Recognition of an ANTAR domain-containing protein by a nanobody

The site considered here, on an ANTAR domain-containing protein from Nocardioides, sets a nonpolar helical surface beside a β-strand and among charged side chains. A binder must cover alanines and leucines while accommodating nearby glutamates, arginines and backbone groups that give up water when buried. All structures and effects described here are predictions, and no binding measurement contributes to them.

The target sequence is: MLAEAFAHAARRLTEMSSLEETLTEIVRSARLSVPGADHVGVTASHRDGRFETLAATSDRVHEFDALQYALGEGPCVHAIEAHTIVHVPDVRREKRWPAYTAEARRRGLRAQIGVRLYDDRHGSGGLNIYSEQEDGLDASSAQAADLFAAHAALAMGKARAIDQLQEGLRSRQRIGVAVGILMQRYSMPEESAFAFLVRASSHGNVKLRDVASEVVREFEQGLDGTGSV

The starting nanobody, of 119 residues, is: QVQLQESGGGLVQSGGSLRLSCAASRNIFGLDLIGWYRQAPGNQRELVASILNKENIFYVDSVKGRFTISRDIAENTVYLQMNSLNPEDTAVYYCKGAEIIGNRVTSYWGKGTQVTVSS

A model of the two together, with the target as the first chain:
């Protein structure tokens, strides 16, 4: 049963083609594979100090995640910072995070597991598993979560690397297309069109790739409406 | 972007009182959490007192009955009234705000103010 669930999850994760699909399958598969898991989410911790829930099986994940992020304590935050698996078998007896566990218990939480998925120069991420059932996450649940996280970490690392590479390629393509549009529209040489984009980016305090994307978007919208105005 | 600036720290004798202030660069009532944290040398930063969702107040057990968190809308300021201080309260005290927008939480920290309690 457990070994078959992991094998199925691993095949599903291998088949995913995007970061978003991989994240969705990670939380879905973890909920199915970890005994007692009621709600599962993936957290990103950004280098600028922001936390974000990247995927969630339910709204309850967002509720418990945001509480930990806002308070700056809890199994999720600790697992990411300490590079470890964190198991809270009973929130009523958990003393490490008193502000979090007091409020989470009031909202129905009974047990939790946090485990780190990745840590790279762009940020860190973790898997959060919540149970509203008495004794819902026992030692076998923690062992399953740890094993699942190891497999999910590999899939996540691959998906993140591909996503970053594709975004870089898309960004360069969009800038080039935007330069070409400006060259044609305003009869200017390439260097002048590029300088125009840079100036617009600086003046608007907007990333160059976003300015370029807006130029392309406006051009493409004009094609759709060319005969109507 | 929220900037937070603490003041009111200093040296006080055991049994004494201090009031810490945290001035914010914008409306603190737009923040989903505002609170006070402290860090003694060699220790991790710990939550002391907080206001969550504008009304849910929490205190760590070691300060219950001695510390009071409050806020002043007109002054855009959060306070920590610290009474019956003891040497174990010696730490750098930080003000923190947090903002929940959709699936993201952004935290803002002050630079800290030193509180030293002598015996």
């Amino acid at each position: 049963m457990l070994a078959e669930a992991f094998a199925h999850a691993a095949r599903r994760l291998t088949e995913m083609s995007s970061l978003e699909e991989t994240l969705t399958e990670i939380v879905r598969s973890a909920r199915l594979s970890v005994p007692g898991a009621d709600h599962v989410g993936v957290t990103a911790s950004h280098r600028d100090g922001r936390f974000e829930t990247l995927a969630a099986t339910s709204d309850r994940v967002h509720e418990f995640d945001a509480l930990q992020y806002a308070l700056g304590e809890g199994p999720c935050v600790h697992a990411i910072e300490a590079h470890t698996i964190v198991h809270v078998p009973d929130v009523r007896r958990e003393k490490r995070w008193p502000a979090y566990t007091a409020e989470a218990r009031r909202r129905g939480l009974r047990a939790q597991i946090g485990v780190r998925l990745y840590d790279d120069r762009h940020g860190s991420g973790g898997l959060n598993i919540y149970s509203e059932q008495e004794d819902g996450l026992d030692a076998s649940s923690a062992q399953a979560a740890d094993l699942f996280a190891a497999h999910a970490a590999l899939a996540m690392g691959k998906a993140r690397a591909i996503d970053q590479l594709q975004e870089g390629l898309r960004s360069r393509q969009r800038i080039g297309v935007a330069v070409g549009i400006l060259m044609q529209r305003y009869s200017m040489p390439e260097e002048s069109a590029f300088a125009f984009l840079v100036r617009a980016s600086s003046h608007g305090n907007v990333k160059l790739r976003d300015v370029a994307s807006e130029v392309v978007r406006e051009f493409e919208q004009g094609l759709d409406g060319t005969g109507s105005v | 972007q929220v900037q937070l600036q603490e003041s009111g720290g200093g040296l006080v004798q055991s049994g004494g009182s201090l009031r810490l202030s945290c001035a914010a660069s914008r409306n603190i009532f737009g923040l989903d959490l505002i609170g006070w944290y402290r860090q003694a040398p060699g220790n991790q930063r710990e939550l002391v007192a907080s206001i969550l969702n504008k009304e849910n107040i929490f205190y760590v057990d070691s300060v219950k009955g001695r510390f009071t968190i409050s806020r002043d809308i007109a002054e855009n300021t959060v306070y920590l009234q610290m009474n019956s201080l003891n040497p174990e309260d010696t730490a750098v005290y930080y003000c923190k705000g947090a903002e929940i927008i959709g699936n993201r939480v952004t935290s803002y920290w002050g630079k800290g103010t030193q509180v030293t309690v002598s015996s």

Numbering runs sequentially along each chain and follows no antibody scheme. In the starting model, the nanobody's CDR3 lies along the target strand, with N103 and V105 forming backbone hydrogen bonds to target T53 and F51. The binder's L33, A98, I100 and V105 cover a helical patch made of target A66, Y69, A70 and L71, while its Y37 and K96 hydrogen-bond to the backbone there. In CDR2, L52 touches target L67 and E103, N56 hydrogen-bonds to that glutamate, and F58 rests on target P98 and A99. Each step edits the best design so far, called the reference, and is compared with it.

The first step, N56I/F58N in CDR2, is predicted to impair binding severely. Isoleucine cannot make the hydrogen bond from binder N56 to target E103, and asparagine offers less surface than F58 lays on target P98 and A99. The variant cannot be placed reliably on the target, so neither loss can be singled out, and the starting design remains the reference.

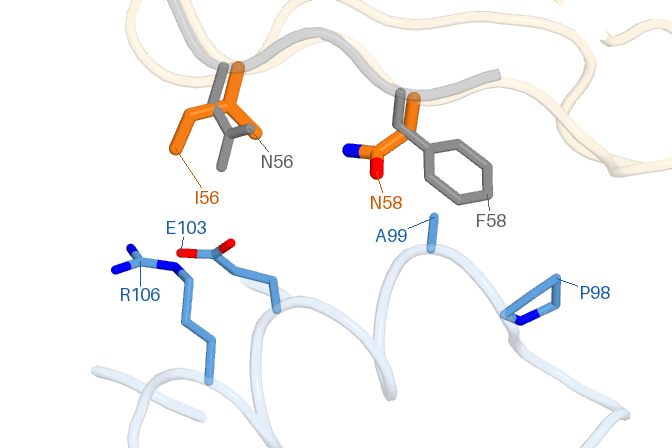
Binder edits N56I/F58N near target P98, A99, E103 and R106, with old side chains in gray, new ones in orange and target residues in blue. In every panel, a dashed line is a polar contact in that particular model; the text follows the consensus of the predictions, so the two can differ.

N103P/R104I, in CDR3, outperforms the reference in silico and replaces it. Proline keeps the backbone pairing with target T53 and trades the asparagine's additional hydrogen bond for packing against that residue. Binder R104 sat close to the like charge of target R50, whereas I104 lies against both R50 and E52. Relief of this repulsion is a plausible source of the gain, although the two edits are not tested separately.

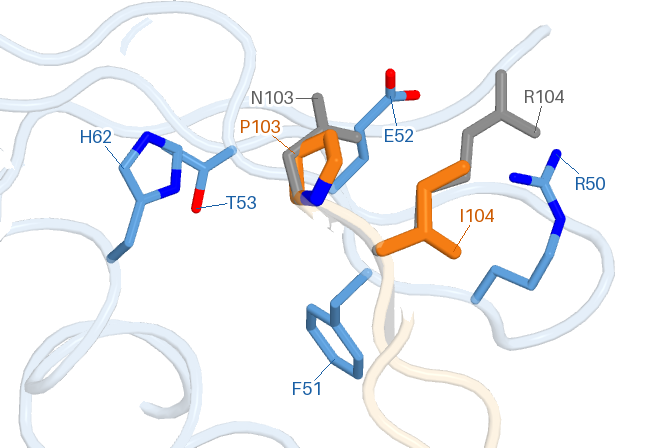
Binder edits N103P/R104I beside target R50, F51, E52, T53 and H62.

L52F/F58N/P103T is computed to be strongly unfavorable. Binder F52 contacts target L67 in place of E103, and N58 leaves target P98 and A99, only grazing A102 and E103. Binder T103 retains the backbone bond to target T53 but packs against H62 instead. The strand pairing thus survives while the side-chain contacts shift at all three positions, and the variant is set aside.

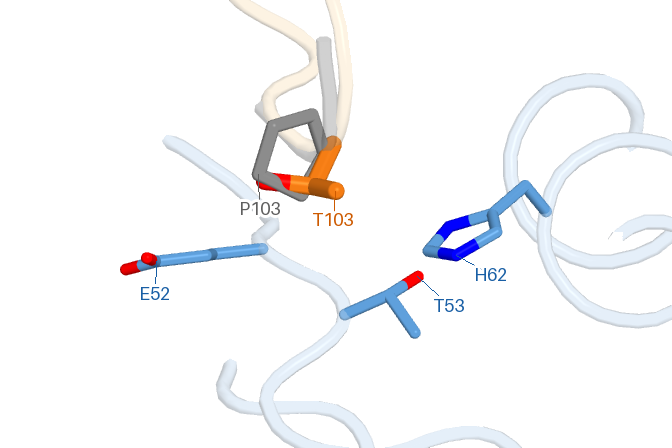
Binder edit P103T with target E52, T53 and H62.

With L52E/I100S, the design underperforms by a wide margin in silico. Binder L52 lay against target E103, where a glutamate would bring like charges together, and serine removes most of the hydrocarbon with which I100 covered target A66. Both explanations are inferences from the reference, since the variant yields no dependable model of the complex.

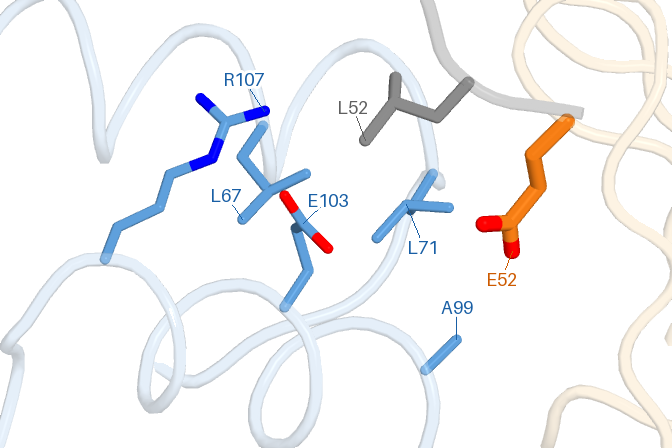
Binder edit L52E among target L67, L71, A99, E103 and R107.

S50W/N56A/P103Q is predicted to destabilize the complex greatly. In the reference, binder S50 just reaches target L71, and N56 now only brushes target E103 and R106, without its original hydrogen bond. Tryptophan may be too large for the serine's space, and glutamine replaces the proline that sat against target T53. The variant's placement is too uncertain to separate these effects.

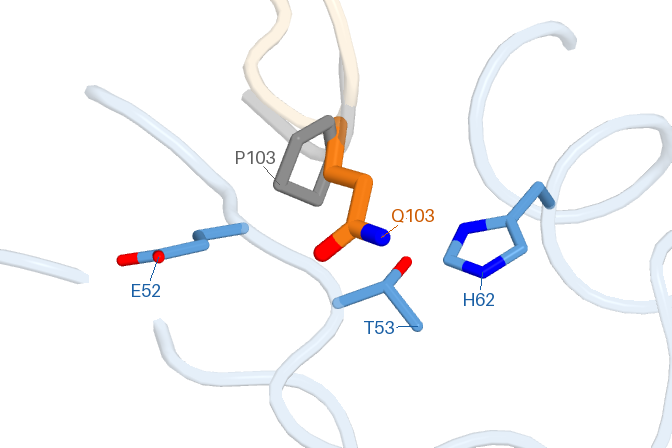
Binder edit P103Q next to target E52, T53 and H62.

The next step, S50T/N56Y/V105P, is computed to be highly unfavorable. The CDR2 edits enlarge two side chains that have little target contact, whereas binder V105 both pairs with the backbone of target F51 and covers A66, Y69 and A70. Proline lacks an amide hydrogen and restricts the backbone, so it could disrupt this pairing, although no credible binding mode emerges to confirm that.

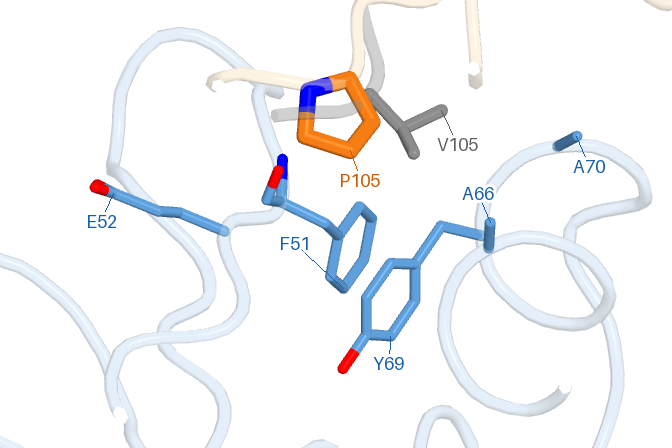
Binder edit V105P, with the variant laid onto the earlier design's pose, near target F51, E52, A66, Y69 and A70.

L33I/I100F, spanning CDR1 and CDR3, markedly underperforms the reference in silico. Binder L33 covered target A70 and L71, and I100 covered A66. Both replacements remain hydrophobic, but one moves a branch closer to the backbone and the other adds a rigid ring. The variant finds no well-defined position, which suggests that this patch is sensitive to shape as well as polarity.

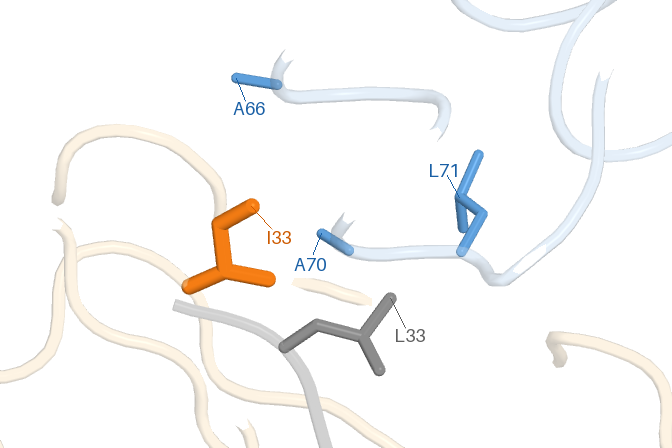
Binder edit L33I facing target A66, A70 and L71.

For L52I/K96V, the prediction is a large impairment of binding. Isoleucine reshapes the binder side chain that lay against target E103. Valine has neither the reach nor the amino group with which binder K96 hydrogen-bonded to the backbone of target A70. Loss of that bond is a reasonable suspect, but the modelled complex is too uncertain to establish it.

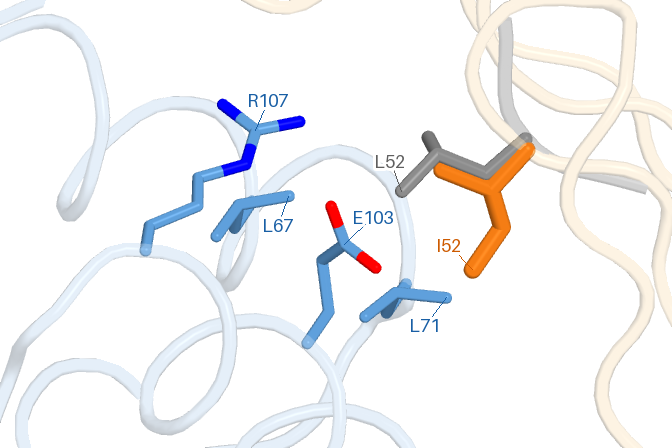
Binder edit L52I, with the variant laid onto the earlier design's pose, near target L67, L71, E103 and R107.

L33M/N53Y/I104F is predicted to destabilize the complex substantially. Binder Y53 rests against target L67 and R107, where asparagine only grazed R107, and F104 adds target H46 to the existing contacts with R50 and E52. However, binder M33 keeps target A70 while losing L71, and the unedited V105 loses target A66. The added aromatic contacts apparently do not make up for poorer coverage of the helix.

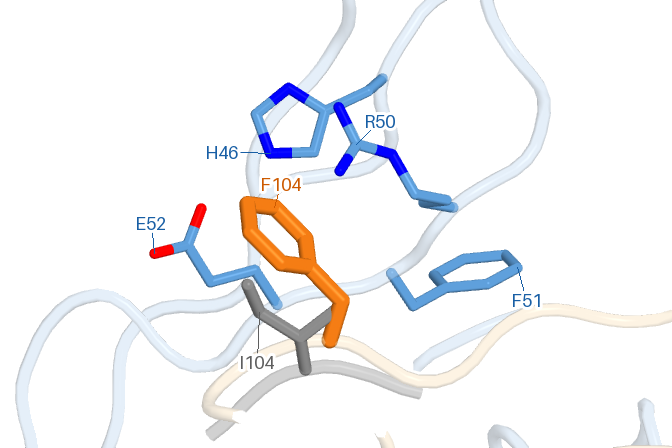
Binder edit I104F alongside target H46, R50, F51 and E52.

K54G/N56I, in CDR2, is predicted to improve binding and gives the new reference. Binder position 54 has no persistent target contact as either lysine or glycine, and I56 skims target E103 and R106 much as asparagine did. The contacts do not explain the gain, though glycine might ease the loop's conformation. N56I also appeared in the first step, so its effect there cannot be read apart from its partner edit and background.

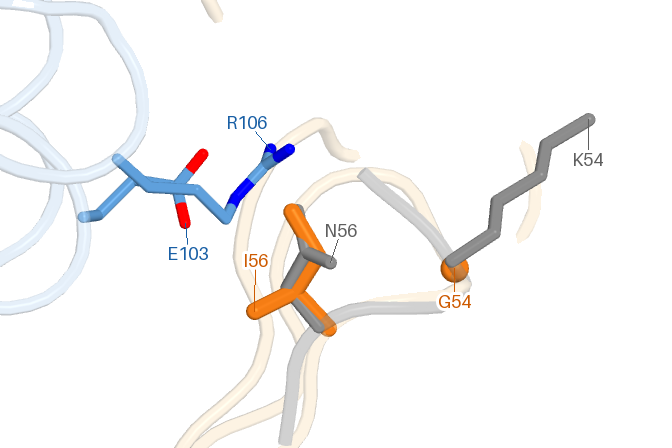
Binder edits K54G/N56I, shown with target E103 and R106.

L33Y/S107N underperforms heavily in silico. Binder Y33 still covers target A70 and L71, and N107 gains a hydrogen bond to the backbone of target Y69, a residue that serine scarcely reached. Meanwhile, binder V105 loses its contact with target A70. The larger ring may crowd its neighbors on the helix, and the new hydrogen bond does not rescue the design.

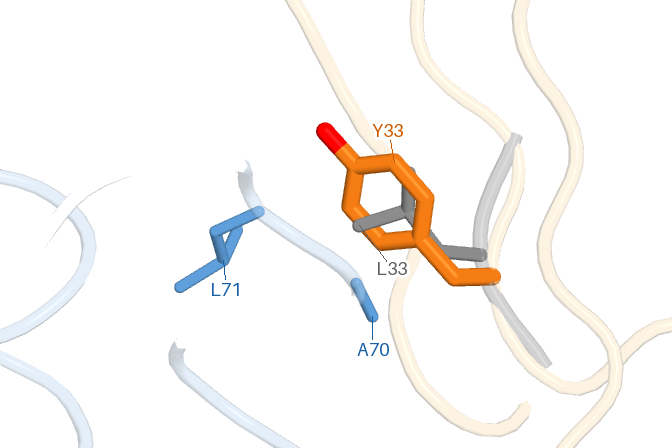
Binder edit L33Y over target A70 and L71.

G30D/I101R/P103R is computed to be favorable and is carried forward as the reference. Binder positions 30, in CDR1, and 101, in CDR3, make no lasting target contact before or after. R103 preserves the backbone bond and packing at target T53, and adds packing and a salt bridge with target E52. This charge pairing is the most visible change, but indirect effects of the other two edits cannot be excluded.

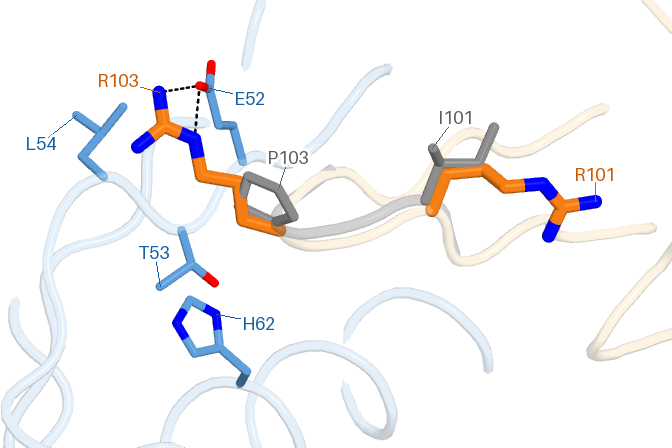
Binder edits I101R/P103R near target E52, T53, L54 and H62.

Two truncations, I56V/I100A, are predicted to impair binding sharply. Binder V56 keeps the same marginal contact with target E103 and R106, but A100 no longer reaches target A66 and A70, both covered by isoleucine in this reference. Binder K96 also loses a hydrogen bond to the backbone of target Y69, and R103 its packing on target E52 and T53. The pattern suggests that I100 helps to seat the whole CDR3 loop.

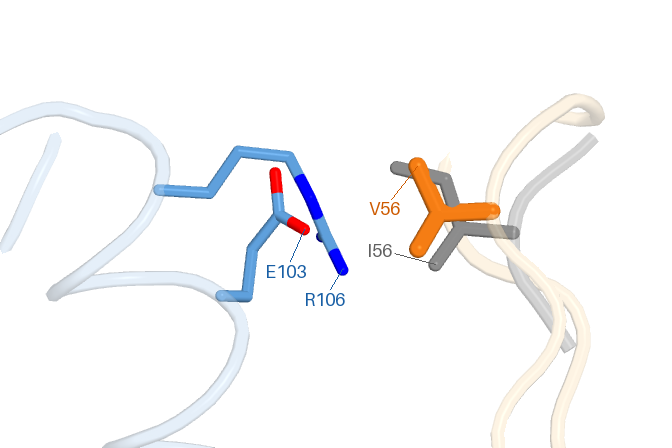
Binder edit I56V beside target E103 and R106.

I100P/T106M, both in CDR3, is computed to be very unfavorable. Proline would shorten the cover that binder I100 gives target A66 and A70 and constrain the loop, while methionine lengthens the side chain resting on target R50. No trustworthy placement is obtained, but the result agrees with the earlier steps that replace I100.

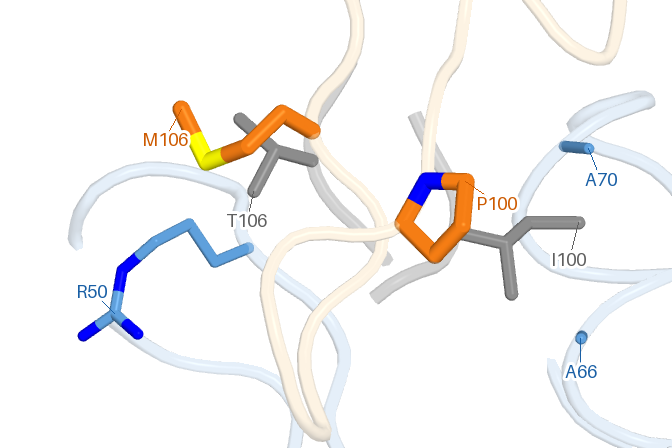
Binder edits I100P/T106M with target R50, A66 and A70.

K96F/R103T is predicted to destabilize the complex severely. Phenylalanine cannot supply the hydrogen bonds from binder K96 to the backbone of target Y69 and A70, and threonine cannot form the salt bridge from binder R103 to target E52. The variant has no clear binding mode, so the cost cannot be divided between them.

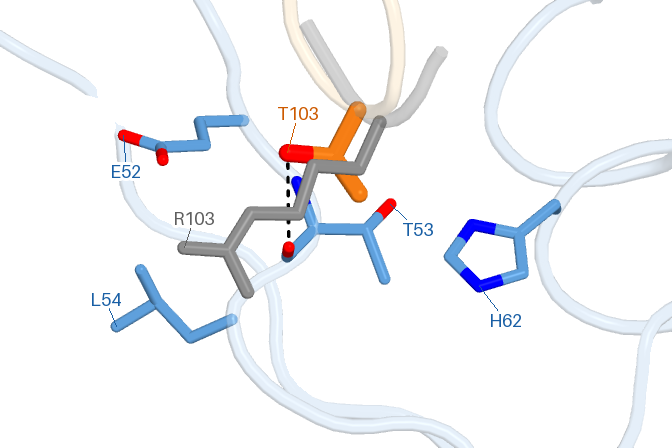
Binder edit R103T near target E52, T53, L54 and H62.

F58N/R103N performs about as well as the reference in silico and is not adopted. Binder N58 keeps target A99 but loses P98, and L52 slips off target E103. Binder N103 gives up the salt bridge to target E52, retains the backbone pairing with T53 and adds a further hydrogen bond to that backbone. Neither F58 nor the salt bridge therefore appears essential here, which points toward K96F as the likelier liability in the preceding step.

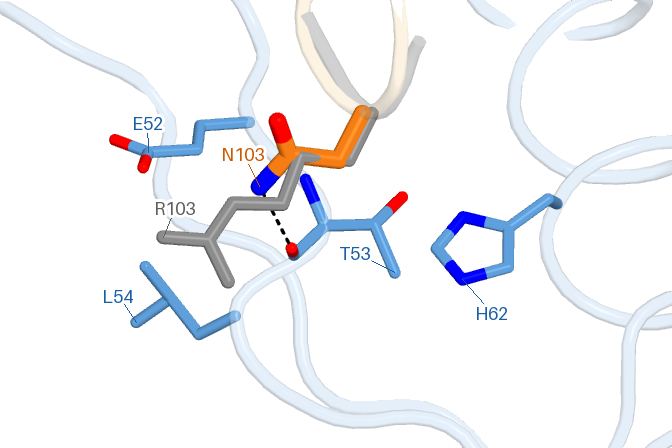
Binder edit R103N, drawn with target E52, T53, L54 and H62.

The best design overall comes from the twelfth step and carries G30D/K54G/N56I/I101R/N103R/R104I relative to the start. It far outperforms the starting nanobody in silico, and its interface is predicted with confidence.

Its sequence is: QVQLQESGGGLVQSGGSLRLSCAASRNIFDLDLIGWYRQAPGNQRELVASILNGEIIFYVDSVKGRFTISRDIAENTVYLQMNSLNPEDTAVYYCKGAEIRGRIVTSYWGKGTQVTVSS

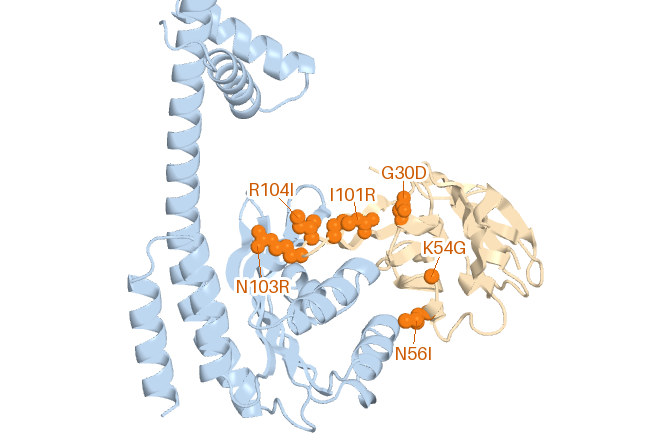
The whole final complex, with the target in pale blue, the binder in pale orange and the side chains that differ from the start as orange spheres.

For this target, the predictions favor a binder that pairs with the strand while closely covering the neighboring helix. Binder positions 103 and 105 supply the backbone bonds to target T53 and F51. Position 103 accepts arginine, proline or asparagine, with arginine also reaching target E52, and position 104 appears better served by isoleucine than by a positive charge next to target R50. Over target A66, Y69, A70 and L71, the favored side chains are the aliphatic L33, A98, I100 and V105, with Y37 and K96 hydrogen-bonding to the target backbone. Binder L52 and F58 extend the interface to target E103, P98 and A99, with some latitude at 58. Every variant that replaces binder L33, S50, L52, K96, I100 or V105 is predicted to be much worse, although always in combination with other edits. The predictions thus argue against changing the size or branching of these side chains, removing the lysine's hydrogen bonds, or gaining peripheral contacts at the expense of the helical patch.